Shaping a nanobody against a fly fibronectin type III domain

An exposed tyrosine, lying beside a proline-rich stretch, marks this site on a fibronectin type III domain-containing protein from Cyclorrhapha flies. The binder is a nanobody, numbered sequentially along its chain. All structures and outcomes here are model predictions, and none comes from experiment.

Target: VPSQPSNFRATDIGETAVTLQWSRPTHSSENIVHYELYWNDTYANQDHHKRISNTESYTLDGLYPDTLYYIWLAARSQRGEGATTPPIPVRTKQYGKHF

Starting nanobody: QVQLVESGGGPVEAGGSLRLSCAASGRTSNILFLAWFRQAPGKEREFLSVLVLKLNRISIADSVKGRFTMSRDPAKITVYLQMNGLKPEDTAVYYCAAISERSVPGSLDEDDFDDWGQGTQVTVSS

Predicted starting complex, target first:
Amino acid sequence: VPSQPSNFRATDIGETAVTLQWSRPTHSSENIVHYELYWNDTYANQDHHKRISNTESYTLDGLYPDTLYYIWLAARSQRGEGATTPPIPVRTKQYGKHF
Amino acid sequence: QVQLVESGGGPVEAGGSLRLSCAASGRTSNILFLAWFRQAPGKEREFLSVLVLKLNRISIADSVKGRFTMSRDPAKITVYLQMNGLKPEDTAVYYCAAISERSVPGSLDEDDFDDWGQGTQVTVSS
């Protein structure tokens, strides 16, 4: 199975969406077919998952504003899901303001 | 505002083991991450492992997986690094570091860690 993706980070943090970027595993001898994206909504303490295509960037939307999320990623090959990255912390922005 | 104190370093023969401790004090309720890094002479700091406190989830760097393990004391804010099969290449100053809720960096780069301990020296002889 693949090693963890490298350089996983948030590059654009909005109120309800976060853009994530990474690089493929550095010592992978396996073909990557998909990535598995996970996140934890710390307000509700609920884990979520989405299978994403073989890319190196993804915008995760549908998030609550002003909310702390932990986000982590694994590559998947035909042999299965590989090692995950460490979770990164991301806090979505508040709505600009209305008063 | 978090103080971190490492202990347990020292000289050890190749093939041996050491267990490092990091005790956190101060505003520990705001800690999100506790991590171990090391820095060998003339090298950049190297990430080794991290605990995400809320998730009780540990991640460890591939370079030391199988030899090093991280754990925590459930009764207090203390984390450990168990190091087995030590090699001369493991000689370094080992640091404990924390990310707190006041800064949510969107990554786990070395520069994202808010608080650092003074470090503990591990010296592995051949």

Initially, the binder's CDR1 and CDR2 cover that tyrosine, Tyr70, along with target Trp72, Pro86 and Pro87, while CDR3 runs along Arg9, Ala10 and Ile88 through Arg91. Mutations are always in the binder, and the residues they contact are the target's. Each variant is made from and compared with the reference, the best design so far.

The first variant combines Arg57→Glu in CDR2 with Ser107→Val in CDR3. Arg57 lies against Trp72 and Pro87 and hydrogen-bonds to Thr84, while Ser107 touches Arg9. The variant ranks far lower, with no reliable binding mode. Glutamate may be a poor partner for the tryptophan ring, or valine may crowd its neighbours; the pair does not separate these explanations.

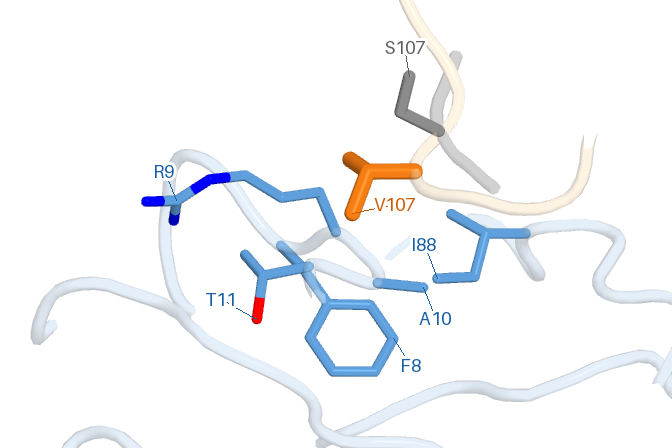
Ser107→Val overlaid on the reference pose near Arg9, Ala10 and Ile88, with the old side chain gray, the new one orange and target residues blue. Only one of the repeated predictions is pictured each time, with dashes for its possible hydrogen bonds; the discussion ignores those that don't recur across predictions.

Ser107→Leu changes only the serine next to Arg9. The predicted effect is strongly negative, and the model cannot place the binder with confidence. A larger, nonpolar side chain probably fits poorly beside this charged target residue.

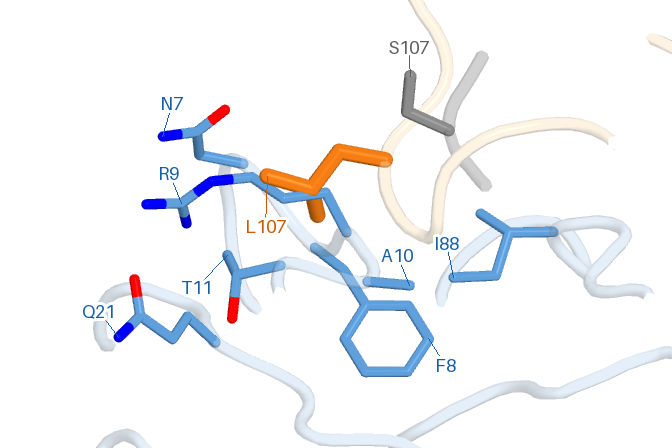
Ser107→Leu overlaid on the reference pose near Arg9, Ala10 and Ile88.

Val52→Leu and Lys54→Ser alter CDR2, where both original residues rest on Tyr70 and the valine also meets Pro87. The variant ranks higher and becomes the reference. Leu52 keeps both partners, Ser54 only grazes Tyr70, and binder Leu108 gains a contact with Pro89. Leucine may fill the space between the rings better, or shedding a flexible lysine may help.

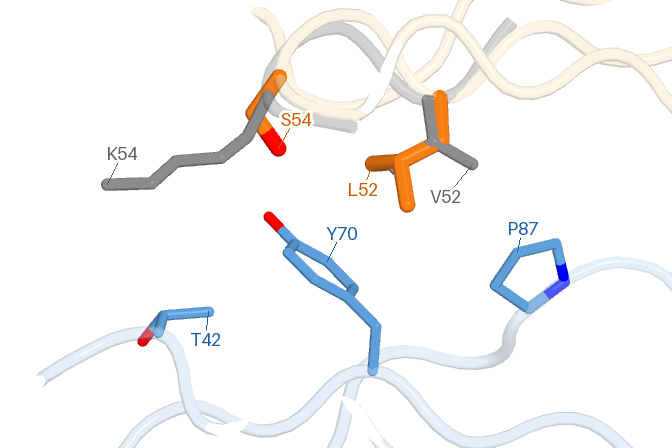
Val52→Leu and Lys54→Ser with Thr42, Tyr70 and Pro87.

Gly106→Tyr replaces a CDR3 residue whose backbone hydrogen-bonds to the backbones of Ala10 and Pro89. The mutation is predicted to be severely deleterious, and no dependable complex emerges. Such a close approach between main chains probably leaves no room for an aromatic ring.

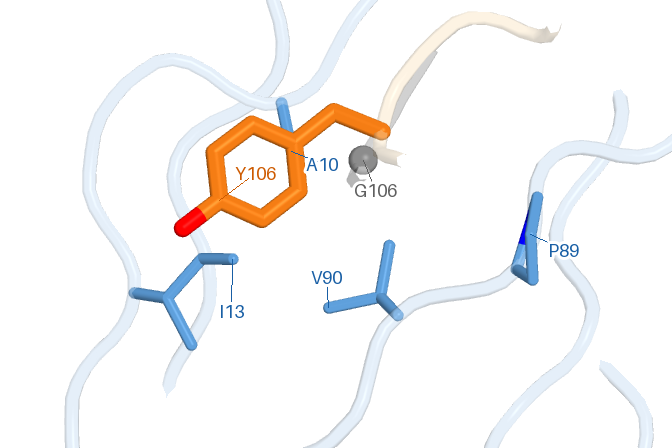
Gly106→Tyr with Ala10, Ile13, Pro89 and Val90.

Next, Phe33→Glu in CDR1 accompanies Pro105→Gly in CDR3. Phe33 sits against Tyr70, Pro87 and Pro89, and Pro105 against Pro89. This pair underperforms badly in silico, leaving the binder's position uncertain. A charge among nonpolar rings would be costly, and glycine could also loosen the loop.

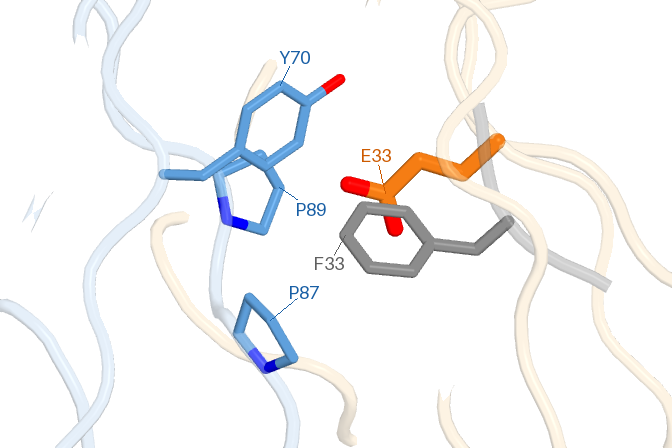
Phe33→Glu with Tyr70, Pro87 and Pro89.

Ile99→Leu changes a CDR3 residue with no persistent target contact. It is predicted to be beneficial and is carried forward. Leu99 makes no lasting contact either, and binder Leu108 loses its contact with Pro89. The contacts do not explain the gain, which might come from the way the loop packs internally.

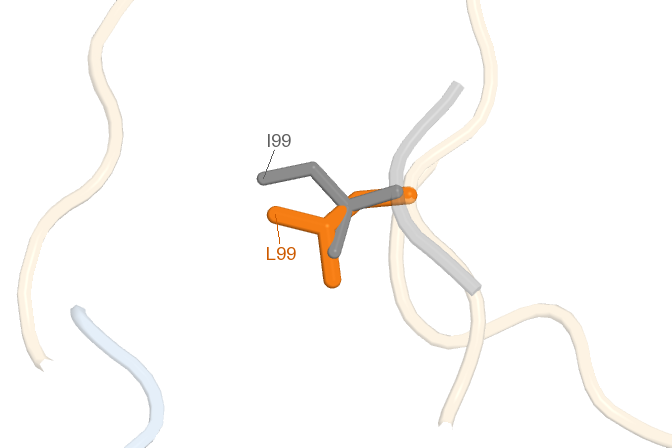
Ile99→Leu, with no target residue close enough to draw.

Leu52→Trp is paired with Ser107→Tyr. Leu52 rests on Tyr70 and Pro87, while Ser107 now only brushes Arg9, Ile88 and Pro89. The variant ranks much lower and has no trustworthy pose. Either large ring could overfill its space.

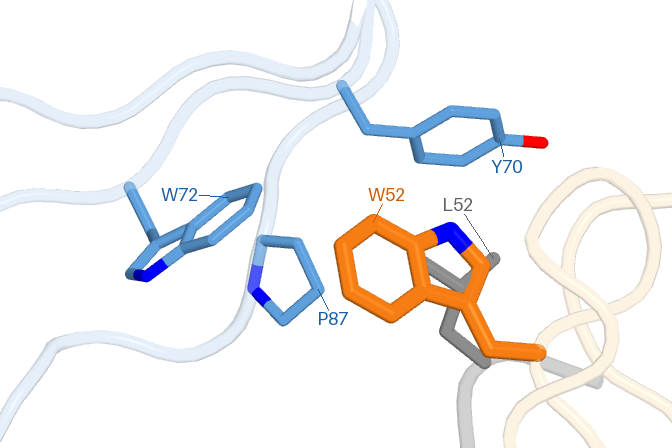
Leu52→Trp with Tyr70, Trp72 and Pro87.

Asn30→Gly changes a CDR1 residue without a stable target contact, and Pro105→Thr replaces the proline lying on Pro89. The pair outperforms the reference in silico and takes its place. Gly30 makes no steady contact, Thr105 lightly touches Ile13 and Pro89, and binder Val104 no longer rests on Arg91. These contacts offer no clear explanation, and either mutation might let its loop settle more comfortably.

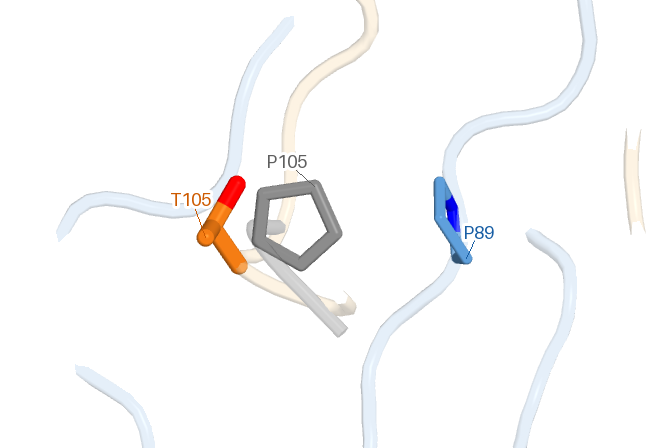
Pro105→Thr beside Pro89.

Val104→Trp enlarges a CDR3 side chain nestled against Leu68, Pro89 and Val90. It is predicted to impair binding severely, and the model finds no convincing arrangement. This hydrophobic patch probably accommodates a compact group more easily than an indole.

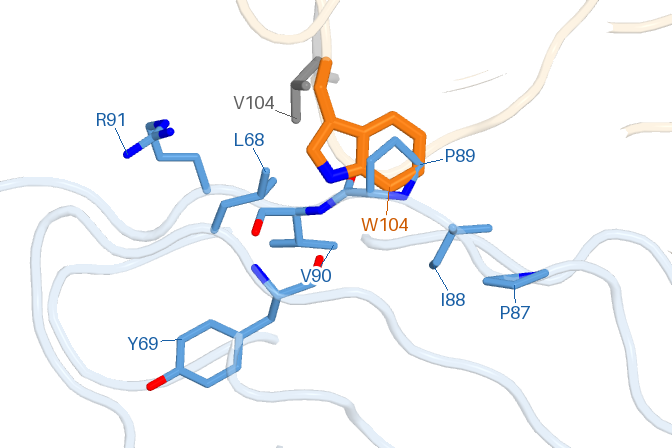
Val104→Trp overlaid on the reference pose near Leu68, Pro89, Val90 and Arg91.

Ser100→Thr and Asp112→Asn affect CDR3 positions that do not consistently touch the target. Together they are predicted to be neutral, so the reference is unchanged. Neither new residue engages the target, which fits the small difference.

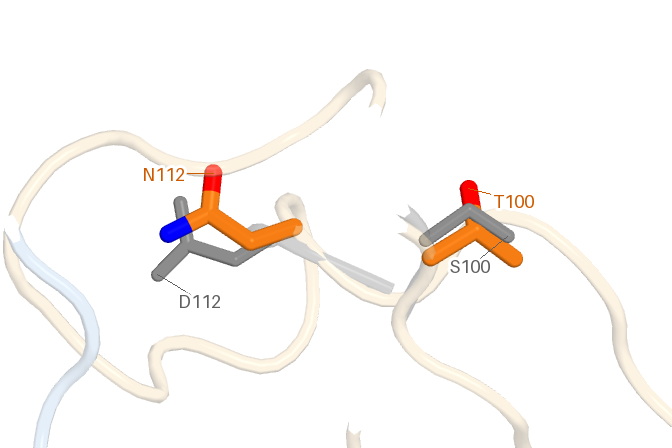
Ser100→Thr and Asp112→Asn, with no target residue close enough to draw.

Phe33→Arg and Arg57→Val replace the phenylalanine on Tyr70, Pro87 and Pro89 and the arginine on Trp72 and Pro87. The predicted effect is sharply negative, with no well-defined binding mode. Arginine may be too polar for the phenylalanine's place, and valine too short to reach the tryptophan.

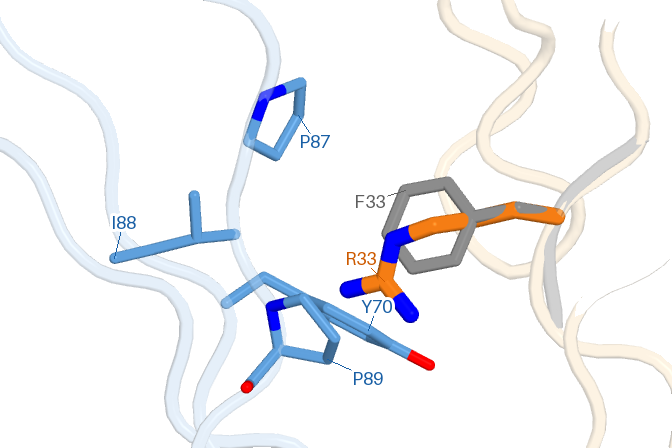
Phe33→Arg overlaid on the reference pose near Tyr70, Pro87 and Pro89.

Phe33→Gly removes the same ring from Tyr70 and the prolines, while Leu55→Phe changes a CDR2 residue touching Asn40 and Trp72. The variant ranks far below the reference. Gly33 holds no steady contact, and Phe55 keeps Asn40 but exchanges Trp72 for Tyr70. Both the vacated space and the shifted packing could contribute.

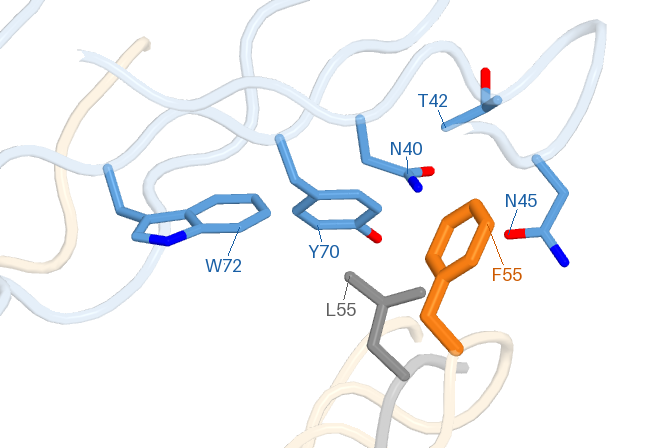
Leu55→Phe with Asn40, Tyr70 and Trp72.

Leu55→Phe is then made alone, again replacing the leucine against Asn40 and Trp72. It is predicted to be strongly deleterious, and the pose becomes uncertain. A rigid ring seems to fit here less well than leucine. Because this mutation suffices for a large loss, the preceding variant cannot establish the cost of removing Phe33.

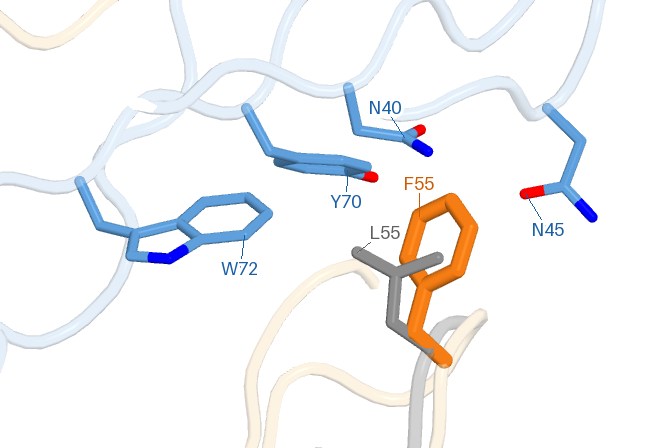
Leu55→Phe overlaid on the reference pose near Asn40, Tyr70 and Trp72.

Leu99→Ile restores the starting residue where leucine now just brushes Pro89. The variant ranks lower, and Ile99 has no persistent contact. This agrees with the earlier comparison and suggests that isoleucine's branching next to the backbone suits the loop less well.

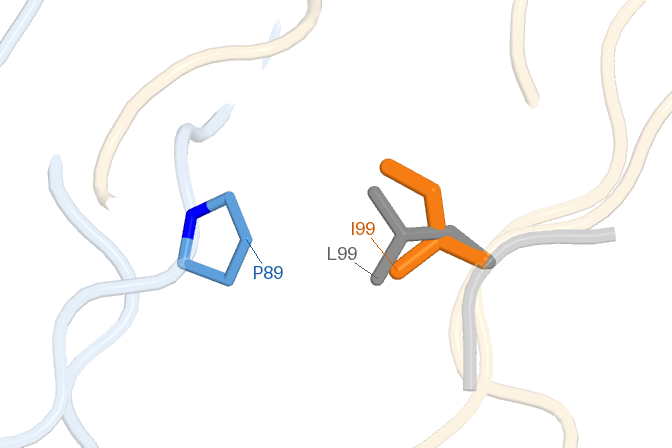
Leu99→Ile near Pro89.

Leu55→His comes with Ser107→Arg, changing the leucine on Asn40 and Trp72 and the serine that skims Arg9, Ile88 and Pro89. The combination is predicted to impair binding greatly. His55 hydrogen-bonds to Asn40 and lies against it and Tyr70, but loses Trp72; Arg107 retains the serine's faint contacts. The new bond may not repay the lost packing, and a positive charge near Arg9 may add repulsion.

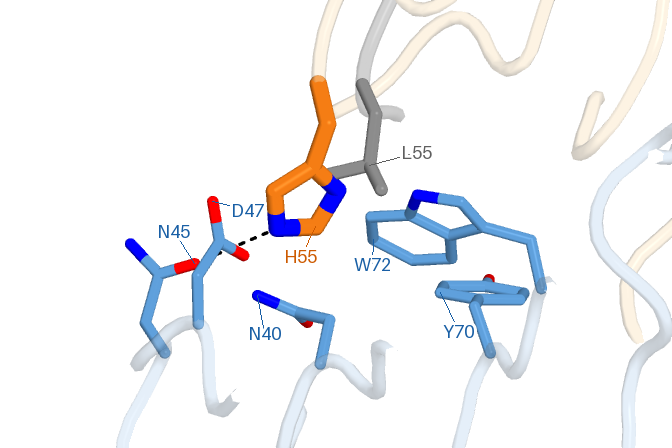
Leu55→His with Asn40, Tyr70 and Trp72.

Leu52→Asn puts an amide in place of the leucine on Tyr70 and Pro87. It underperforms by a wide margin in silico, yielding no credible complex. Since the two side chains are similar in size, polarity is the likely problem.

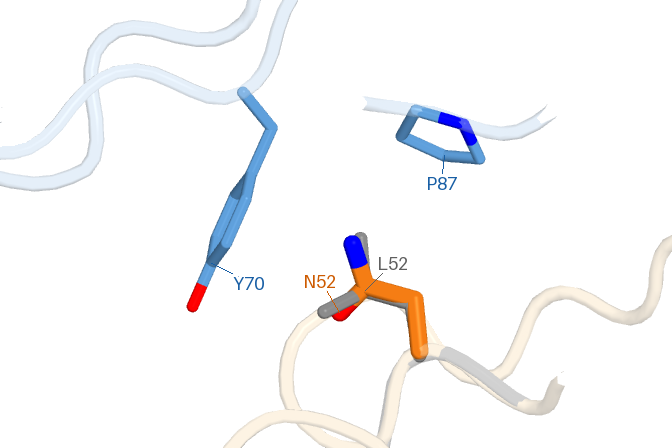
Leu52→Asn overlaid on the reference pose near Tyr70 and Pro87.

The best design carries Asn30→Gly, Val52→Leu, Lys54→Ser, Ile99→Leu and Pro105→Thr. It ranks far higher than the starting nanobody, and its interface is predicted with confidence.

Final nanobody: QVQLVESGGGPVEAGGSLRLSCAASGRTSGILFLAWFRQAPGKEREFLSVLLLSLNRISIADSVKGRFTMSRDPAKITVYLQMNGLKPEDTAVYYCAALSERSVTGSLDEDDFDDWGQGTQVTVSS

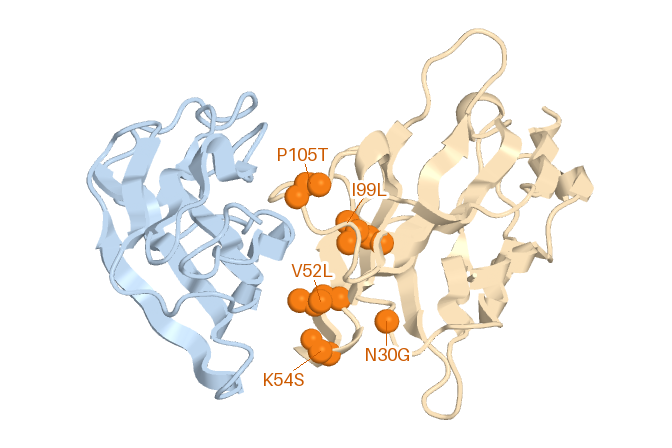
The final complex, with the target pale blue, the binder pale orange and side chains that differ from the start as orange spheres.

Against this target, the predictions favor closely fitted nonpolar side chains. Binder Phe33 and Leu52 cover target Tyr70 and Pro87, with Phe33 also reaching Pro89. Binder Leu55 and Arg57 meet Trp72, and compact Val104 sits against Leu68, Pro89 and Val90. The case for Phe33 and Arg57 is less direct, because neither is mutated alone. Binder Val50, Ser59 and Leu108 rest on Pro86, and Glu101 forms a salt bridge with Arg91, although these positions are untested.

In CDR3, the predictions favor glycine at 106 for backbone pairing with target Ala10 and Pro89, a small serine at 107, and leucine over isoleucine at 99. They argue against a polar side chain at binder position 52, rings at 55, and added bulk at 104, 106 or 107.